# Designing a minibinder against a Chitinophaga receiver domain

The target is a response regulator receiver domain-containing protein from Chitinophaga niabensis, and the sequence used here may be just one domain of it. The binding site spans helical surfaces and an adjoining loop.

Target sequence: MAQTYTSILIVDDDIDDAEMFQDALHFVDASVRCIFSKDGVAALKLLETSPQENLPDLIVLDMNMPRMNGKQCLQKIKASHKLSDIPVIIYSTSQLEEDVKQTHQMGALNFITKPSKFSDLVTIAKEILEGRCAFPS

Starting binder, 82 residues: SIEKKVKKAAKKAYEKIMSKLSKEEKEQLLALILEEQAKMKNGEKVSVSFKEFYKYLKKNFPDSLKGVKPVEIKLMYDYVFQ

Computed backbone of the complex, before any changes:
């Protein structure tokens, strides 16, 4: 199976959740480069100041963060000419259908509810890396 | 299969963590685990969350578990409580 993503920005104020997601990705493919930001403000600063060749292939974005929540961050990413082509996956504890619908309409690639088991997270990571993690078109 | 690999990793994480504990520490941890597992067999919900379990291990066994990664503790937690 062809590898879809090699450089992933993980935006999450919970360092344990972010590291667990990295560990799941690395369980599937240890060569994937992971970059962390603690919130949407830090993520946007990093993205806007990075050269084009250093931009991540994928952004995994938590919804509930202080200062700038995930919806606000997603909106700014998709409004940016530089950043709008980078796929964004929402990765959240939320199960609200309204959140899923809104983020899909805003251009998110997918919405993933944070699983309770690490084995489920590894399965999700595999689907992401194999390019099978997108909203139906 | 990824599922088999995760199951193997979970068993290895459990064995690794238990092997790093002294006899007394191991007995202390097993008492907690067995008490919670007995509740689960009686249909009760697991009363110890992962975050509580993680904090308990770091508080009670900081020297023995130095260098143990959070994901290894998560794998152990899933192995014993799921």
């Amino acid at each position: 199976m062809a590898q879809t993503y090699t450089s992933i920005l993980i935006v999450d104020d919970d360092i344990d959740d972010a590291e667990m997601f990295q560990d799941a990705l690395h369980f599937v493919d240890a060569s994937v480069r992971c970059i962390f930001s603690k919130d949407g403000v830090a993520a946007l600063k990093l993205l806007e100041t990075s050269p084009q060749e250093n931009l991540p292939d994928l952004i995994v974005l938590d919804m509930n963060m202080p200062r700038m929540n995930g919806k606000q961050c997603l909106q700014k990413i998709k409004a940016s000419h530089k950043l709008s082509d980078i796929p964004v996956i929402i990765y959240s504890t939320s199960q609200l259908e309204e959140d899923v619908k809104q983020t899909h309409q805003m251009g998110a690639l997918n919405f993933i509810t944070k699983p309770s088991k690490f084995s489920d997270l590894v399965t999700i990571a595999k689907e992401i890396l194999e390019g099978r993690c997108a909203f139906p078109s | 299969s990824i599922e088999k690999k995760v199951k193997k990793a979970a068993k290895k994480a459990y064995e690794k963590i238990m092997s790093k504990l002294s006899k007394e520490e191991k007995e202390q941890l097993l008492a907690l685990i067995l008490e919670e597992q007995a509740k689960m067999k009686n249909g009760e919900k697991v009363s110890v969350s992962f975050k509580e379990f993680y904090k308990y291990l770091k508080k009670n066994f900081p020297d023995s578990l130095k260098g143990v990664k959070p994901v290894e503790i998560k794998l152990m937690y899933d192995y014993v409580f799921q």

On one side of the site, the target's acidic Asp16, Glu19 and Asp23 lie alongside the hydrophobic Met20 and Phe27. On the other, the loop residues Ser116 and Lys117 lead into a helix bearing Phe118, Ser119, Val122, Thr123 and Lys126.

All structures and effects on binding described here come from computer prediction, not from experiments. Each candidate carries substitutions in the binder and is compared with the reference, the best design up to that point.

## Helices 3 and 4 and the middle of the site

The first candidate changes lysine 74 to glutamine, and it ranks lower. In helix 4, Lys74 rests against the target's Met20 and hydrogen-bonds to the backbone of Ser116. Glutamine preserves both interactions and also touches Phe118, so the contacts do not explain the decline.

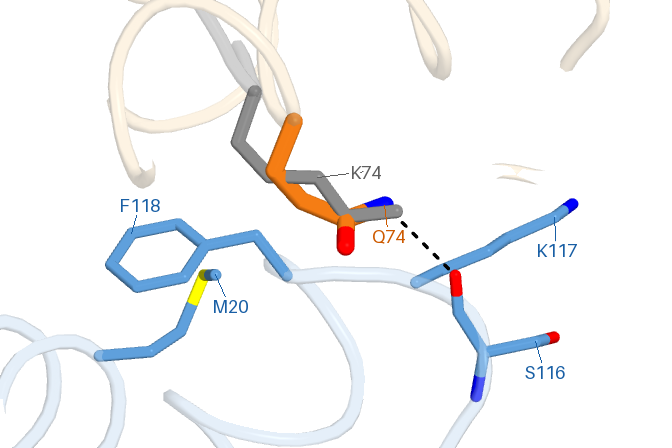
Lysine 74 to glutamine, with the old side chain in gray, the new one in orange and the target's Met20, Ser116, Lys117 and Phe118 in blue. Throughout, dashed lines are the polar contacts of just the one model drawn; the text follows the consensus of the predictions, so the two can differ.

Changing lysine 74 to glutamate is disfavored by the calculation, and the binder can no longer be placed reliably. Glutamate cannot donate a hydrogen bond as lysine or glutamine can, which may matter beside the target's Ser116 backbone.

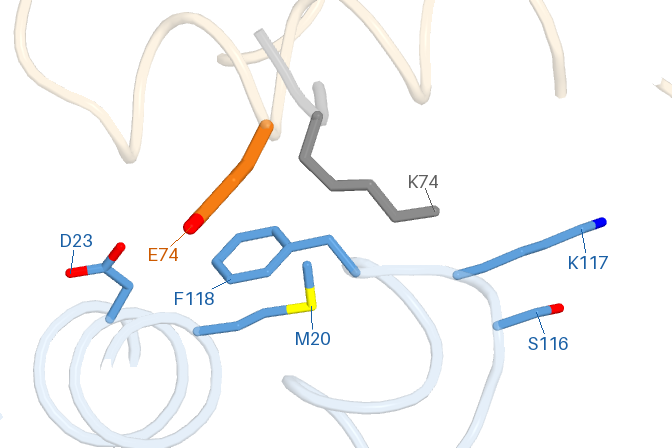
Lysine 74 to glutamate, near the target's Met20, Asp23 and Ser116.

Substituting lysine 51 to tyrosine, in helix 3, is expected to reduce affinity greatly. Lys51 forms a salt bridge with the target's Asp14, a pairing that neutral tyrosine cannot reproduce. The lost charge is a plausible cause, although the predicted complex is too uncertain to show where the ring goes.

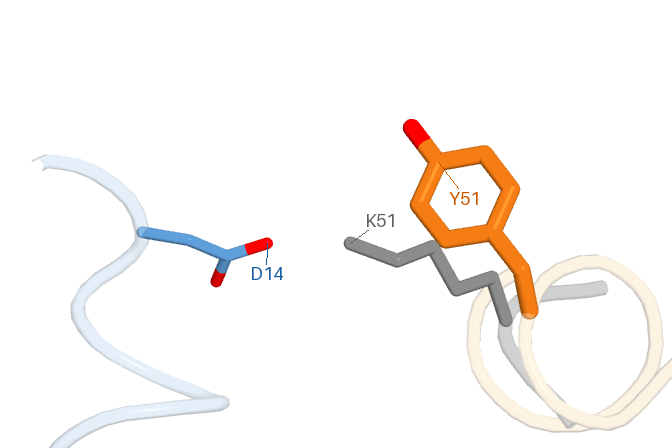
Lysine 51 to tyrosine, with the target's Asp14.

A candidate combining leucine 75 to glutamine with aspartate 78 to phenylalanine ranks far lower. Both helix 4 residues engage the target's Phe118: Leu75 packs against it, and Asp78 hydrogen-bonds to its backbone. One substitution makes a hydrophobic contact polar and the other removes a hydrogen-bond acceptor. Either could explain why no dependable binding mode emerges.

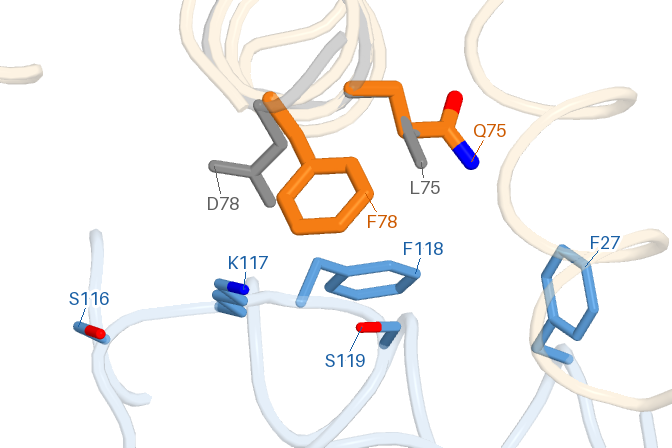
Leucine 75 to glutamine and aspartate 78 to phenylalanine, laid onto the reference pose near the target's Lys117, Phe118 and Ser119.

Alanine 9 to tyrosine, together with valine 71 to tryptophan, is strongly disfavored by the calculation. Ala9 in helix 1 meets the target's Phe27, while Val71 in helix 4 sits against Asp23 and Phe118. Large rings may crowd these spots, but the placement is uncertain and neither substitution can be singled out.

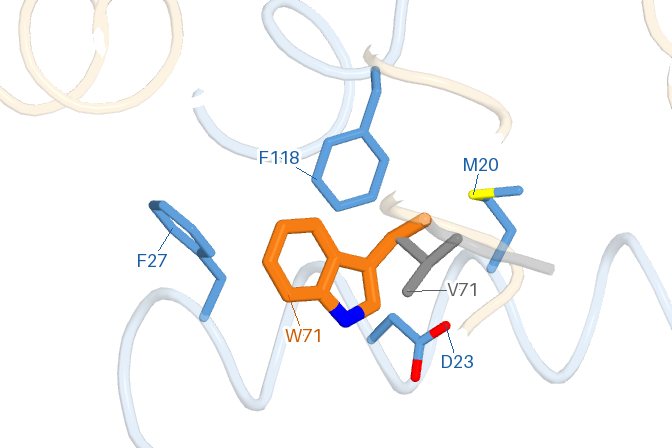
Valine 71 to tryptophan, among the target's Met20, Asp23, Phe27 and Phe118.

On its own, valine 71 to lysine ranks far lower. Lysine might seem a natural partner for the target's Asp23, yet the prediction settles on no clear arrangement. Valine also lies against Phe118, and a long, charged chain probably replaces that compact hydrophobic contact poorly.

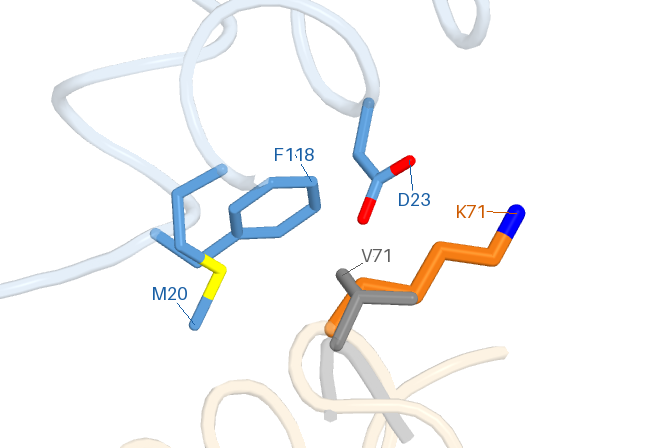
Valine 71 to lysine, beside the target's Met20, Asp23 and Phe118.

Pairing valine 71 to serine with lysine 74 to glutamate is expected to reduce affinity sharply, and again leaves the complex poorly defined. Glu74 alone has a milder effect, suggesting that serine adds a cost. It is small and polar, with little surface to offer the target's Phe118.

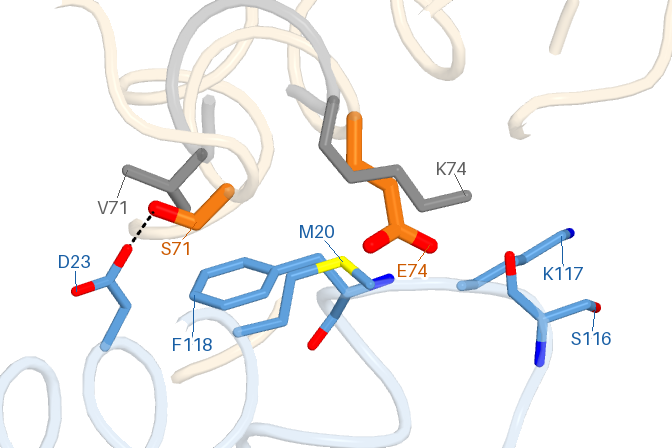
Valine 71 to serine and lysine 74 to glutamate, near the target's Met20, Asp23, Ser116 and Phe118.

## Helix 1 and the binder's C-terminus

The calculation heavily disfavors valine 6 to tryptophan combined with glutamine 82 to leucine. Val6 nestles among the target's Phe27, Ser119 and Val122, where tryptophan may be too large. At the end of the chain, Gln82 leans on the target's Lys117, and leucine removes its polar amide. With no trustworthy model of the complex, these effects cannot be separated.

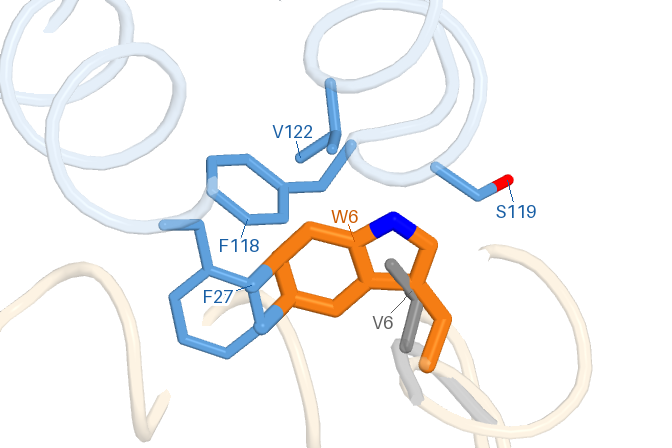
Valine 6 to tryptophan, with the target's Phe27, Phe118, Ser119 and Val122.

With lysine 74 to arginine and glutamine 82 to histidine, the candidate ranks lower and its position on the target is unclear. Arginine keeps the positive charge but brings a broader tip toward the target's Met20 and Ser116, while histidine puts a ring where Gln82 meets Lys117. Keeping the charge at 74 is not enough in this combination.

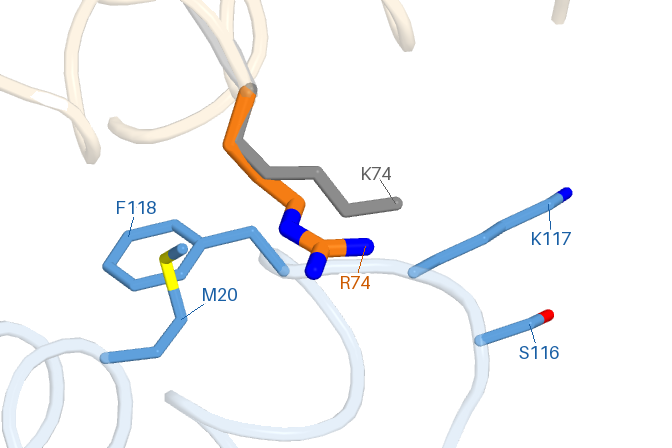
Lysine 74 to arginine, laid onto the reference pose beside the target's Met20, Ser116, Lys117 and Phe118.

Changing alanine 9 to leucine is expected to enhance affinity, and this candidate becomes the reference. Both residues contact the target's Phe27, but leucine offers more nonpolar surface and probably covers the ring better. The gain comes even though the binder's Val6 loses touch with the target's Val122.

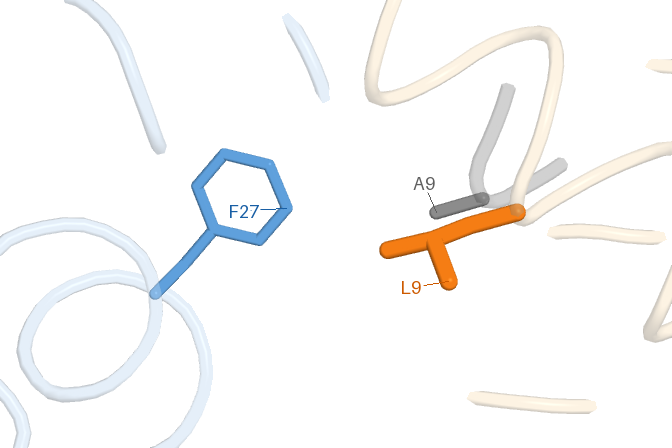
Alanine 9 to leucine, against the target's Phe27.

Lysine 5 to glutamate ranks about level with the reference and is not kept. Either side chain only grazes the target's Phe27, which may be why reversing the charge matters so little.

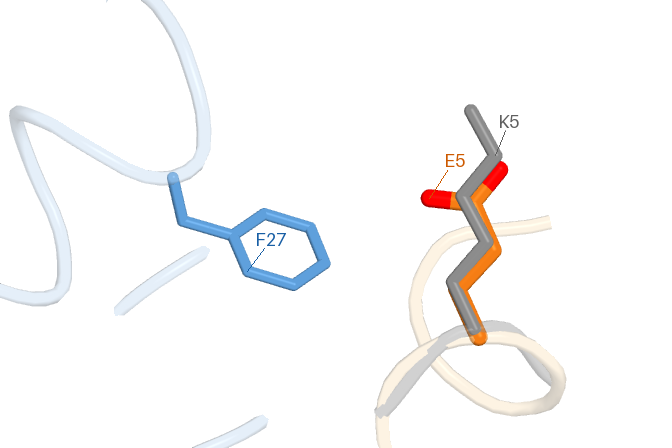
Lysine 5 to glutamate, near the target's Phe27.

## The target's acidic face and the surrounding positions

Lysine 69 to arginine, made with lysine 74 to glutamine, ranks higher, and both enter the reference. Lys69, in the loop before helix 4, has no consistent partner, whereas Arg69 forms a salt bridge with the target's Asp23. Gln74 retains the Met20 contact and the Ser116 backbone hydrogen bond but gives up a contact with Lys117.

Elsewhere, the binder's Tyr54 gains a hydrogen bond to the target's Asp16, Asp78 settles against Lys117, and Gln82 hydrogen-bonds to the Ser116 backbone. Since Gln74 alone ranks lower in the starting design, the new salt bridge is an attractive explanation, but Arg69 is never tested separately.

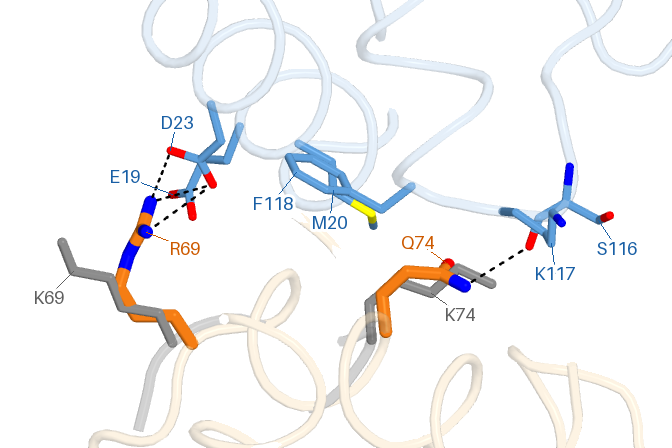
Lysine 69 to arginine and lysine 74 to glutamine, with the target's Glu19, Met20, Asp23 and Ser116.

Isoleucine 2 to lysine plus tyrosine 54 to valine is strongly disfavored by the calculation. Ile2 packs against the target's Val122, but Lys2 contacts Phe27 instead. In helix 3, the short, nonpolar valine loses tyrosine's hydrogen bond and packing with the target's Asp16. The binder's Val71 also parts from the target's Met20, so several losses may contribute.

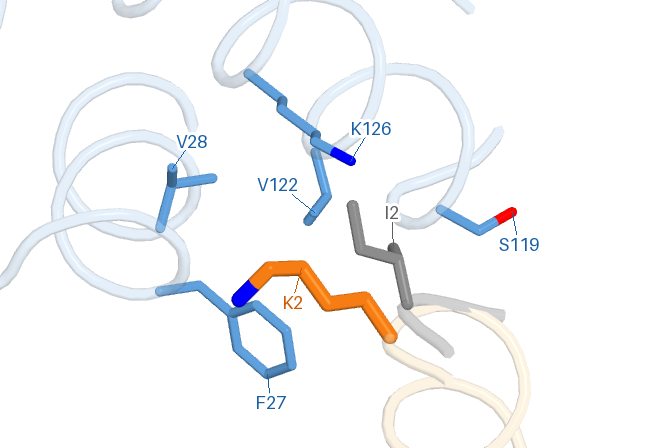
Isoleucine 2 to lysine, near the target's Phe27, Val122 and Lys126.

Lysine 26 to arginine leaves the predicted affinity essentially unchanged, and the reference stays. This position in the binder's helix 2 makes no lasting contact with the target with either side chain.

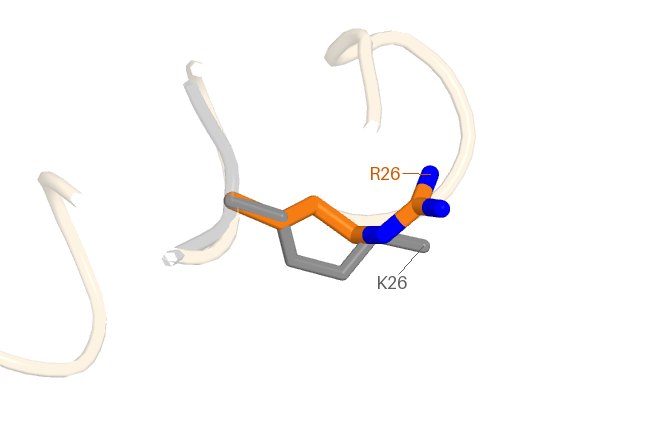
Lysine 26 to arginine, with no target residue close enough to draw.

The candidate with lysine 5 to glutamate and tyrosine 54 to lysine is favored by the calculation and becomes the reference. Lys54 replaces tyrosine's hydrogen bond to the target's Asp16 with a salt bridge, and the binder's Lys58 now pairs with the same aspartate. Glu5 only brushes the target's Phe27, where Lys5 packs in the outgoing reference, and Val71 loses its contact with the target's Met20. Glu5 alone makes little difference in an earlier background, so charge pairing at Asp16 is the likelier source of the gain.

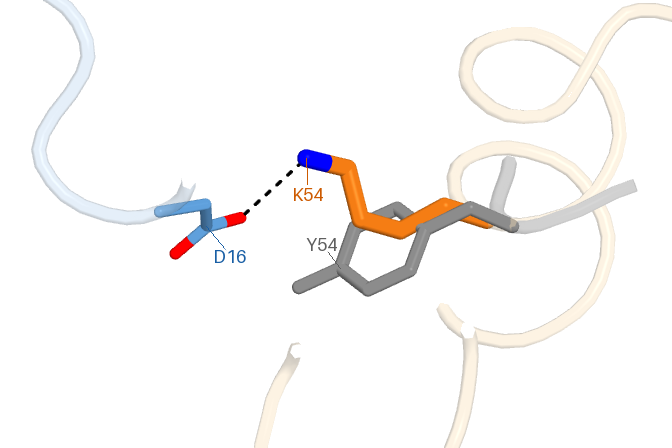
Tyrosine 54 to lysine, with the target's Asp16.

## Helices 1 and 4 along the target's hydrophobic surface

Isoleucine 2 to threonine with leucine 75 to phenylalanine ranks far lower, and no reliable complex is predicted. Threonine offers the target's Val122 less hydrophobic surface than isoleucine does. Phenylalanine remains hydrophobic, but its rigid ring may not fit where Leu75 meets the target's Phe118. Either or both could be responsible.

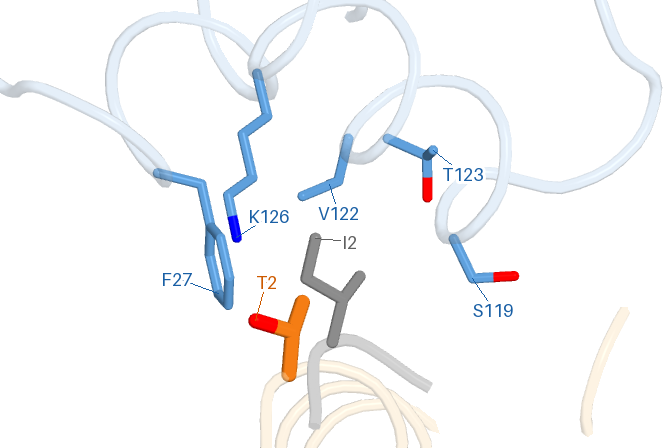
Isoleucine 2 to threonine, near the target's Phe27, Ser119, Val122 and Lys126.

A large drop in affinity is expected from proline 70 to alanine together with aspartate 78 to proline. Pro70, at the start of helix 4, rests on the target's Asp16 and Glu19, while Asp78 touches Lys117 and hydrogen-bonds to the Phe118 backbone. Proline suits the beginning of a helix but tends to disrupt later turns, and at 78 it also removes the carboxylate. This may explain the uncertain placement, though Ala70 could contribute.

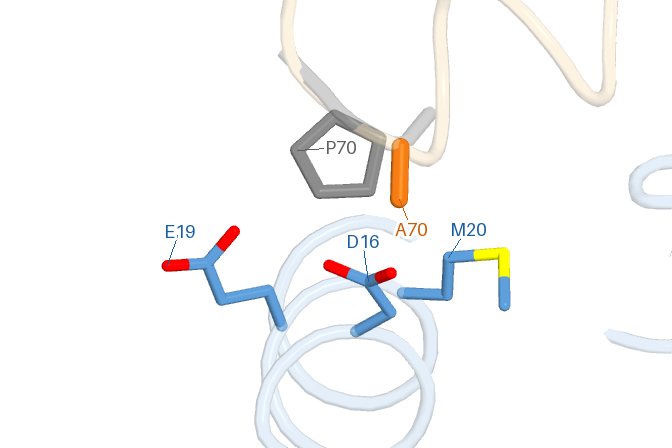
Proline 70 to alanine, beside the target's Asp16, Glu19 and Met20.

Leucine 9 to arginine combined with glutamine 74 to phenylalanine ranks far lower. Arg9 still contacts the target's Phe27, but brings charge to a hydrophobic spot. Phe74 spreads across the target's Met20, Ser116, Lys117 and Phe118 while losing the Ser116 backbone hydrogen bond.

The binder's Glu5 and Pro70 gain packing on the target's Phe27 and Met20, respectively, and Asp78 gains a hydrogen bond to the Ser119 backbone. However, the binder's Glu3 loses its salt bridge to Lys117 and its hydrogen bond to Ser119, and Gln82 releases the Ser116 backbone. The added packing apparently does not make up for what is lost.

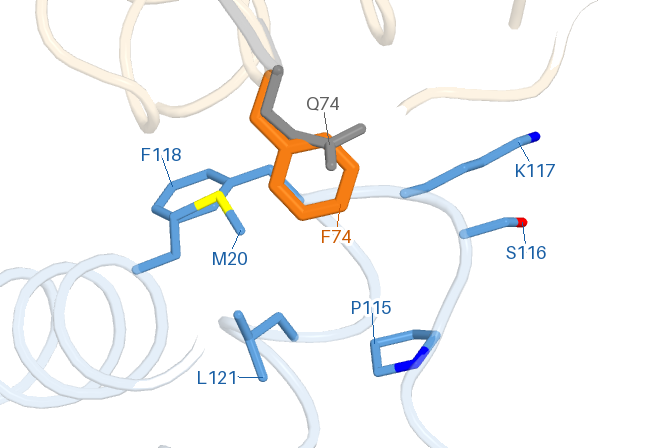
Glutamine 74 to phenylalanine, among the target's Met20, Ser116, Lys117 and Phe118.

## What this target wants from a binder

The best design carries Glu5, Leu9, Lys54, Arg69 and Gln74. It ranks far higher than the starting binder, and its interface is predicted with confidence.

Final sequence: SIEKEVKKLAKKAYEKIMSKLSKEEKEQLLALILEEQAKMKNGEKVSVSFKEFKKYLKKNFPDSLKGVRPVEIQLMYDYVFQ

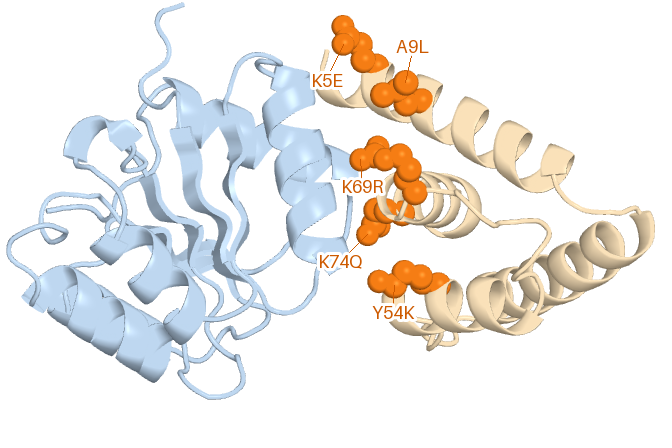
The final complex, with the target in pale blue, the binder in pale orange and the side chains that differ from the start as orange spheres.

The predictions favor aliphatic side chains on the target's hydrophobic surface: Ile2 on Val122, Val6 and Leu9 on Phe27, and Val71 and Leu75 on Phe118. The binder's Phe50 covers the target's Met20.

Along the acidic face, they favor positive charge. The binder's Lys54 and Lys58 pair with the target's Asp16, and Arg69 pairs with Glu19 and Asp23, with Pro70 packed alongside.

Around the target's loop, the favored design uses polar groups. Its Gln74 and Gln82 hydrogen-bond to Ser116, Asp78 to the Phe118 backbone, and Glu3 engages Lys117 and Ser119. Binder positions 5 and 26 appear tolerant of the substitutions tried.

The clearest things to avoid are lysine at 71, glutamate at 74 and tyrosine at 51. Evidence from paired substitutions also cautions against polar residues at 2, 71 or 75, aromatic rings at 6, 9, 71, 74 or 75, and replacing Asp78. Overall, the predictions favor moderately sized hydrophobic residues on the nonpolar patch, intact hydrogen bonds to the target's backbone, and basic side chains facing its acids.